Target, ribosome-binding factor A from Thermodesulfobacteriota: MHYRHLRVAELIKEALGLILLEDIRDPDLQGLITISEVEVTPDLKRARVYYRVHGEDEEWARAERGFKRARKYIRHLIGEHVFLKYIPEIDFFPDRRPEDLEKFEKVFRDLSYGKDQEDS

Starting nanobody: EVQVVESGGGLVQPGGSLRLSCAASGFSFSTNVRSLGWYRQAPGNQHERVAIIYRNGSTDYPDSVKGRFTISRDNAKNTGYLQMNSLKSEDTAVYYCATLVRIGGGYFELYWGQGTQVTVSS

Modelled complex:
Amino acid sequence: MHYRHLRVAELIKEALGLILLEDIRDPDLQGLITISEVEVTPDLKRARVYYRVHGEDEEWARAERGFKRARKYIRHLIGEHVFLKYIPEIDFFPDRRPEDLEKFEKVFRDLSYGKDQEDS
Amino acid sequence: EVQVVESGGGLVQPGGSLRLSCAASGFSFSTNVRSLGWYRQAPGNQHERVAIIYRNGSTDYPDSVKGRFTISRDNAKNTGYLQMNSLKSEDTAVYYCATLVRIGGGYFELYWGQGTQVTVSS
């Protein structure tokens, strides 16, 4: 079963979506938070959870604090949602790559527009 | 104050290689630079993304350079790099290094230099 860790990752991602919607009461995790990606190691011992926050830097900082505080509880809740012999250790990471890309694209688009005007 | 300077450009024949450098001063890469990117502009064209390296080490390349160009960063030297192999005439452009730098309060700004010219011609 060389794809088992991919299936476990899908199960965890689905469970986290429900947990964030229905079970979590931490005020720092009440905003619009989605799970963009879950990676599970081939030995099934660790899961890296990448999350996105709808909001500004303050909302992202709140989510980071909330996930750090609730990490063990969320792992417990995953165990209640999925039938696995061992629930991987869970680490949470912000996924801000789209925002960084957008910032680069905006600046260089604006720079191109200015240069195009100068050339005219 | 953050200052970014690109270097390493020049004239090279098709199939050749160049390594561009992106030196930054005024801030530490390890603590303040979240992402670093290379953009290029050929005469008459818009700026085009060439490579981005994110804080976690993941990279982003367009298909036009994938497999030929490699972005990296050396946080200890406050320097980013673009290794360019198998250069083509289409790669002729001014290359800009851009750094996404924390300016406090959770805010980030982009800083870039004046660029370095790469010319691929026989």

The site lay mainly along a helix near the target's C-terminus, where Phe104, Val107, Phe108 and Leu111 formed a hydrophobic patch bordered by Arg97, Asp100, Lys103 and Glu105. The nanobody, numbered here sequentially along its chain, covered the patch largely with framework residues Tyr39, His47, Tyr96 and Trp112 and CDR3 residues Ala98 and Leu110. Its CDR1 and CDR2 met the charged end around target Arg97 and Asp100.

All structures here were modelled rather than measured, so every effect on binding is a prediction. Each round mutated the best design so far, the parent, and was judged against it.

The first round put histidine in place of Ser35 in CDR1, and the predicted strength of binding shrank sharply. The serine had hydrogen-bonded to target Asp100 while sitting against both that residue and Phe104. The variant could not be placed on the target with confidence, so there were no new contacts to read. An imidazole ring was probably too bulky for a spot that suited a small hydroxyl.

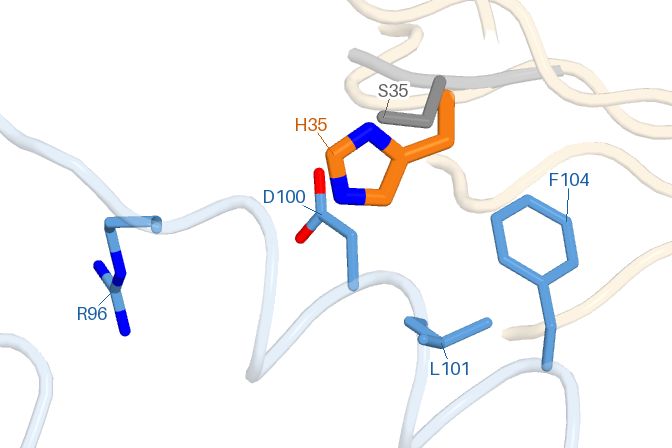
Histidine (orange) in place of Ser35 (gray), overlaid on the parent's pose, with target Arg96, Asp100, Leu101 and Phe104 in blue. Each close-up shows one of several predicted models, with close polar atoms joined by dashes; some don't hold up in repeat predictions, and the text doesn't count them.

Following a mutation to tryptophan in place of Arg34, also in CDR1, the modelled complex showed severely impaired binding. The arginine had formed a salt bridge with target Asp100, despite lying near the like charge of target Arg96. With tryptophan, no reliable pose emerged. The salt bridge was presumably worth more than the repulsion cost, although the indole's bulk may also have hurt.

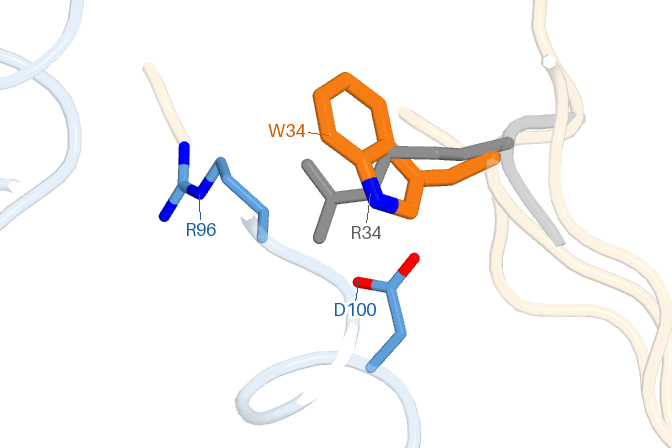
Tryptophan in place of Arg34, overlaid on the parent's pose beside target Arg96 and Asp100.

With lysine in place of Gly106 in CDR3, the binder was predicted to outperform the parent, and the mutation was kept. The glycine had only grazed target Asp57, and the lysine found no lasting partner. Elsewhere, binder Ile52 gained packing against target Leu101. Replacing a glycine can restrict a loop's shape, but the contacts did not explain this gain.

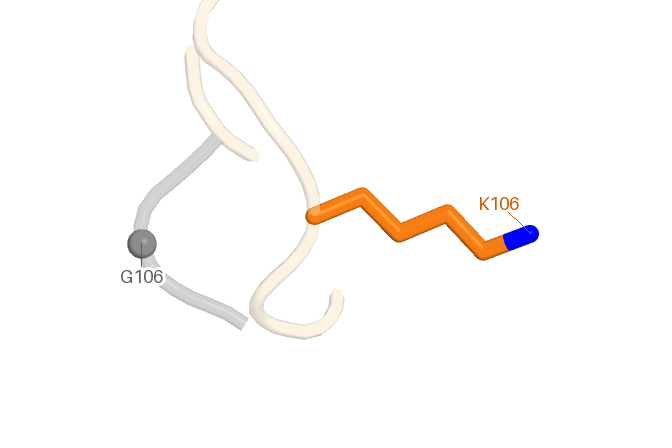
Lysine in place of Gly106, with the parent overlaid on the new pose and no target residue near enough to draw.

For the variant with methionine in place of Leu36 in CDR1 and arginine in place of Phe108 in CDR3, computed binding strength stayed about the same. Methionine, like leucine, merely brushed target Phe104. The binder's phenylalanine had made only glancing contact with target Lys103, whereas arginine formed a salt bridge with target Asp57 but also approached target Arg96. Attraction and repulsion may have cancelled, though the two mutations could not be judged separately. Neither was kept.

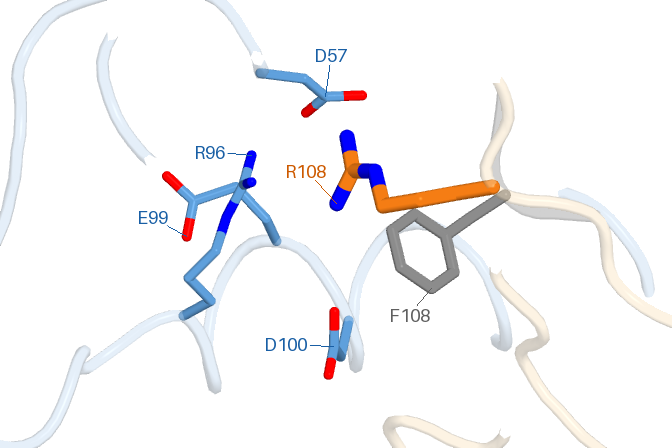
Arginine in place of binder Phe108, with target Asp57, Arg96, Glu99 and Asp100.

After threonine was put in place of Leu110 in CDR3, the complex showed essentially unchanged predicted binding. Threonine rested against target Phe104 and Val107 as leucine had, and binder Leu100 picked up packing against target Lys103 and Phe104. A smaller, partly polar side chain seemed acceptable here, perhaps because it still offered the patch a methyl group. The parent retained its leucine.

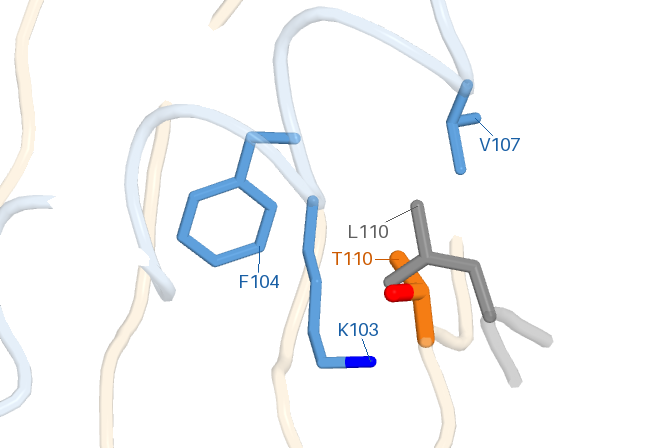
Threonine in place of Leu110, with target Lys103, Phe104 and Val107.

With aspartate in place of Glu109, next door in CDR3, the binder roughly matched the parent in the prediction. The glutamate had no stable contact with the target, and the aspartate only skimmed target Lys103 and Ser120. Shortening a peripheral side chain while preserving its charge apparently mattered little, and the mutation was not carried forward.

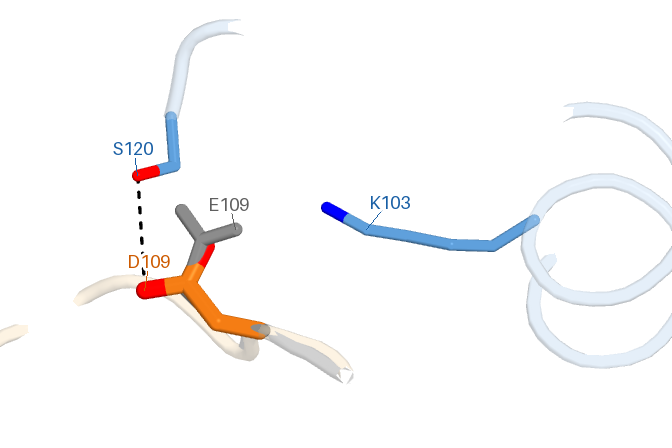
Aspartate in place of Glu109 near target Lys103 and Ser120, with the parent overlaid on the new pose.

For the variant with alanine in place of Tyr54 in CDR2, the expected strength of binding fell steeply. The tyrosine had lain against target Arg97 and Asp100, and without it the model gave no trustworthy arrangement of the two proteins. An aromatic ring offers a broad surface for such side chains to rest on, which a methyl group probably could not replace.

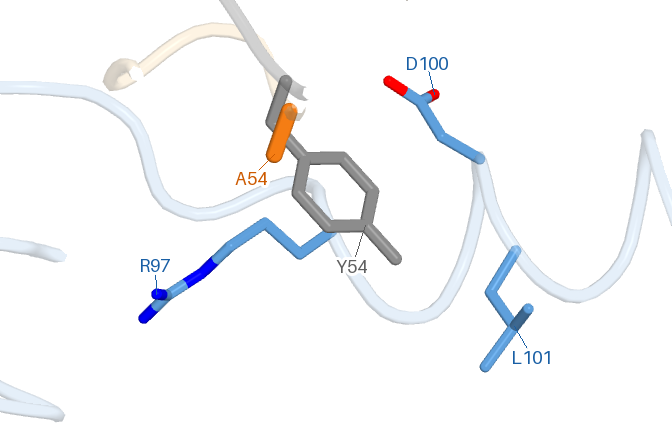
Alanine in place of Tyr54, overlaid on the parent's pose with target Arg97, Asp100 and Leu101.

Following a mutation to glutamine in place of Ser58 in CDR2, the modelled complex showed improved binding. Serine had hydrogen-bonded to target Arg97. Glutamine preserved that bond and also packed against Arg97 and against Tyr50 on a target strand, suggesting that its extra reach let it span helix and sheet. Nearby, binder Asn56 gained backbone-mediated hydrogen bonds with target Arg48 and Pro94, while binder Leu100 settled against target Lys103. This variant became the parent, carrying both Gln58 and Lys106.

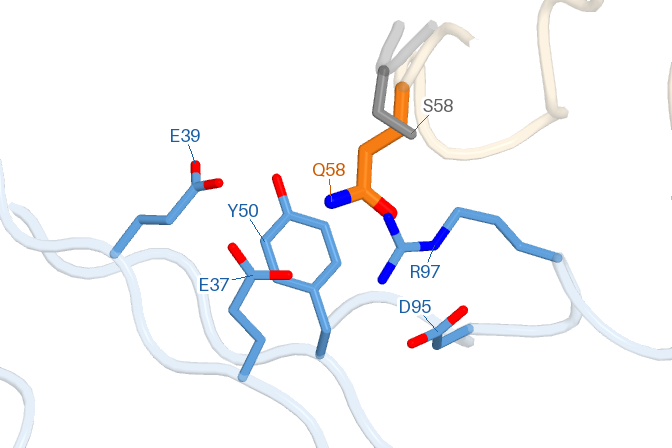
Glutamine in place of Ser58, with target Glu37, Glu39, Tyr50, Asp95 and Arg97.

With tyrosine in place of the new Gln58, the binder was predicted to underperform the parent by a wide margin. Tyrosine hydrogen-bonded to target Glu37 and Glu39 and lay against Glu37 and Arg97, but it gave up the hydrogen bond to target Arg97 and the packing against target Tyr50. Both serine and glutamine had made that bond, so it may have mattered more than the new ones to the acidic residues. Glutamine stayed.

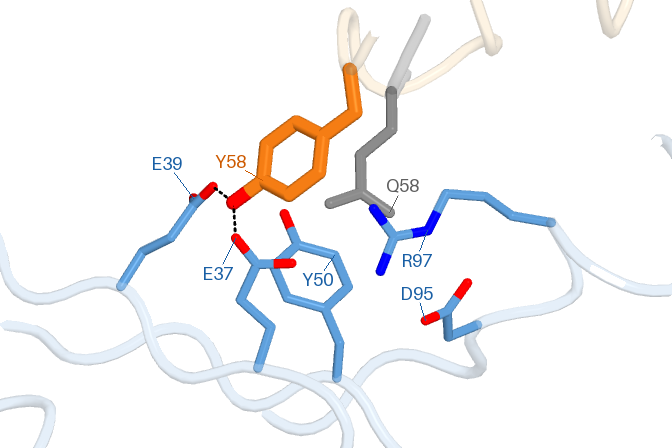
Tyrosine in place of Gln58, with target Glu37, Glu39, Tyr50 and Arg97.

For the variant with aspartate in place of Leu110, predicted binding weakened. In this parent the leucine packed against target Phe104, Val107 and Phe108, whereas aspartate made only faint contact with target Lys103, Phe104 and Val107. Binder Trp112 gained contact with target Phe104, but binder Gln46 let go of target Ser112 and Tyr113, and binder His47 of target Leu111. Since threonine had been tolerated, the likely problem was the cost of holding a full charge against a hydrophobic surface.

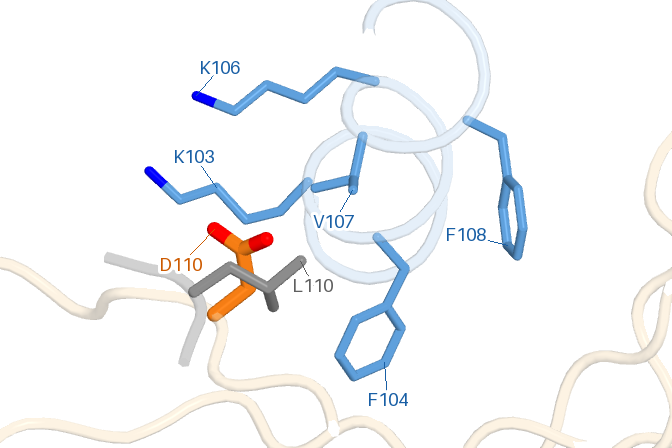
Aspartate in place of Leu110, with target Lys103, Phe104, Lys106, Val107 and Phe108.

After tryptophan was put in place of Tyr54, the computed complex showed impaired binding. The indole still lay against target Arg97 and Asp100 and even added a hydrogen bond to Asp100. However, binder Ser35 lost its hydrogen bond and packing with that same aspartate, and binder Asn56 lost its bond to the backbone of target Pro94. The larger ring appeared to fit at its neighbours' expense, and tyrosine remained.

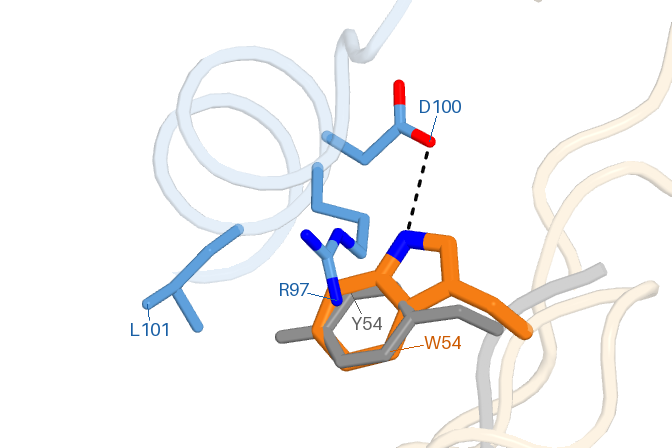
Tryptophan in place of Tyr54 near target Arg97, Asp100 and Leu101, with the parent overlaid on the new pose.

With threonine in place of Tyr54 and tryptophan in place of Leu110, the binder fell far short of the parent in the prediction. The old residues had covered target Arg97 and Asp100 and the hydrophobic patch, respectively, and the variant had no dependable pose. Losing the ring at 54 could have been enough, judging by the alanine variant, so this round gave no separate verdict on tryptophan at 110.

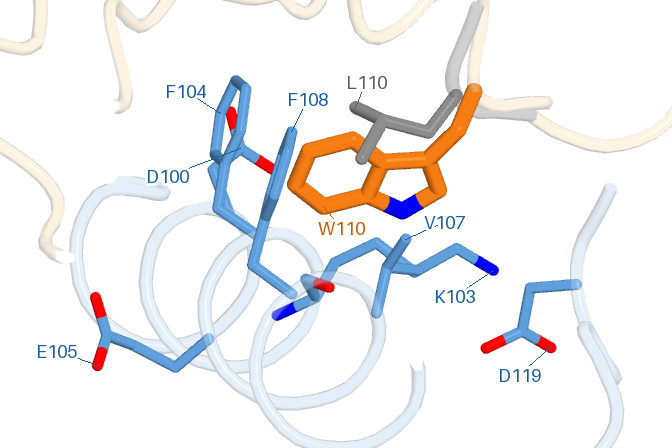
Tryptophan in place of Leu110, overlaid on the parent's pose among target residues including Lys103, Phe104, Val107 and Phe108.

For the variant with glycine in place of Arg55 in CDR2 and valine in place of Leu110, the predicted strength of binding grew. Neither residue at 55 held a consistent contact with the target. Valine stayed against target Phe104 and Val107 and exchanged target Phe108 for Lys103. Its compact branch may have suited the helix, or glycine may have eased the CDR2 turn, but neither mutation was tested alone. Both passed into the new parent.

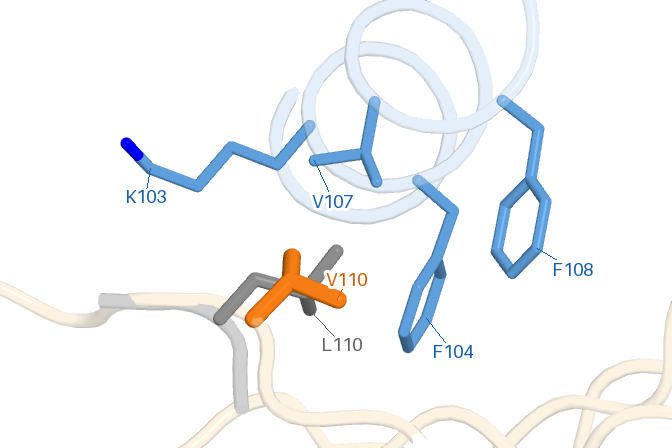
Valine in place of Leu110, with target Lys103, Phe104, Val107 and Phe108.

Following mutations to serine in place of Gln58 and alanine in place of Val110, the modelled complex showed much poorer binding. Serine retained the hydrogen bond to target Arg97 but lost the packing against Tyr50 and Arg97, along with a bond that glutamine made to target Glu37 in this parent. Alanine scarcely reached target Val107 and left Lys103 and Phe104. Binder Asn56 also lost its bond to target Pro94. New packing of binder Arg34 against target Asp100, and of binder Tyr107 against target Asp57, did not compensate. Both shortened side chains plausibly contributed, and neither was kept.

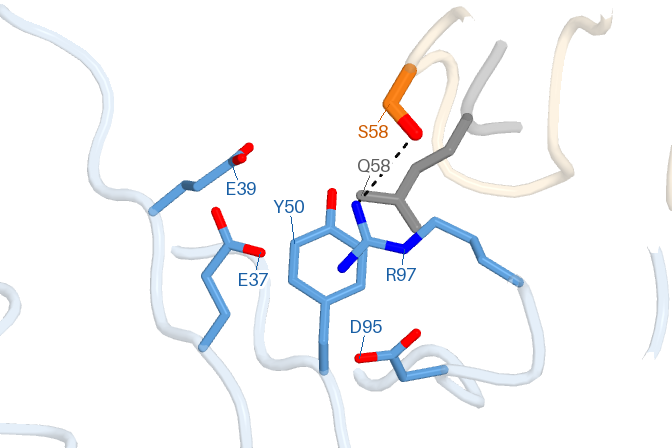
Serine in place of Gln58, with target Glu37, Glu39, Tyr50, Asp95 and Arg97.

With lysine in place of Tyr54, the binder was predicted to do far worse than the parent. The nanobody adopted a different pose, in which the lysine lay against target Glu22 and hydrogen-bonded to its backbone instead of contacting Arg97 and Asp100. A flexible, positively charged chain was probably a poor substitute for a flat ring beside the target's arginine, and the parent stood.

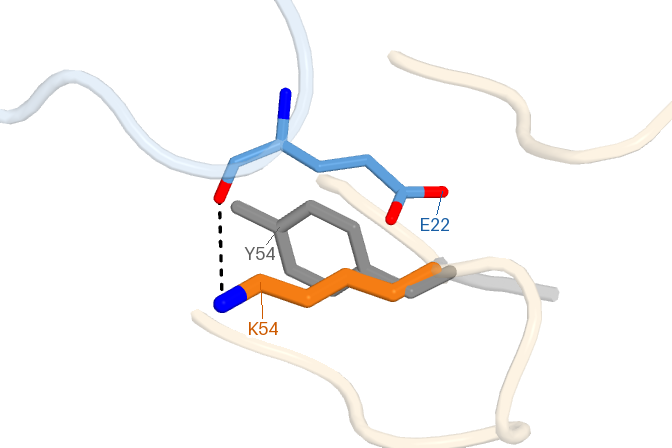
Lysine in place of Tyr54 beside target Glu22, with the parent overlaid on the new pose.

The best design overall carried glycine in place of Arg55, glutamine in place of Ser58, lysine in place of Gly106 and valine in place of Leu110. It was predicted to bind far better than the starting nanobody, and its interface was modelled with confidence.

Final nanobody: EVQVVESGGGLVQPGGSLRLSCAASGFSFSTNVRSLGWYRQAPGNQHERVAIIYGNGQTDYPDSVKGRFTISRDNAKNTGYLQMNSLKSEDTAVYYCATLVRIGGKYFEVYWGQGTQVTVSS

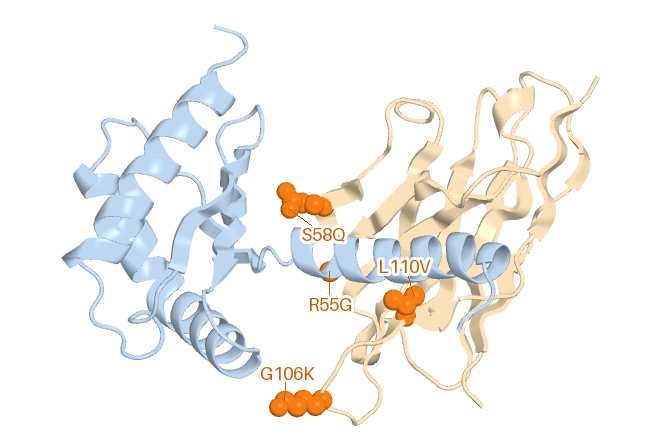
The whole final complex, with the target in pale blue, the binder in pale orange and the side chains that differ from the start as orange spheres.

Taken together, the predictions favored a binder that covered target Phe104, Val107, Phe108 and Leu111 with aromatic and aliphatic side chains. Binder Tyr39, His47, Ile52, Tyr96, Ala98, Leu100 and Trp112 supplied much of that cover, flanked by salt bridges from binder Arg49 to target Glu105 and from binder Arg102 to target Asp57, though none of these was tested by mutation. Binder position 110 suited a medium-sized, uncharged residue such as valine, leucine or threonine.

Around target Arg97 and Asp100, the predictions favored arginine at binder position 34 for the salt bridge, a small hydrogen-bonding serine at 35, tyrosine at 54, and glutamine at 58 to hold Arg97 while reaching target Tyr50. Binder Gly55 and Lys106 belonged to the best design without a clear contact role. The models argued against bulky rings at 34, 35 and 58, a negative charge at 110, shortening 58 and 110 together, and exchanging the tyrosine at 54 for a small, charged or larger side chain.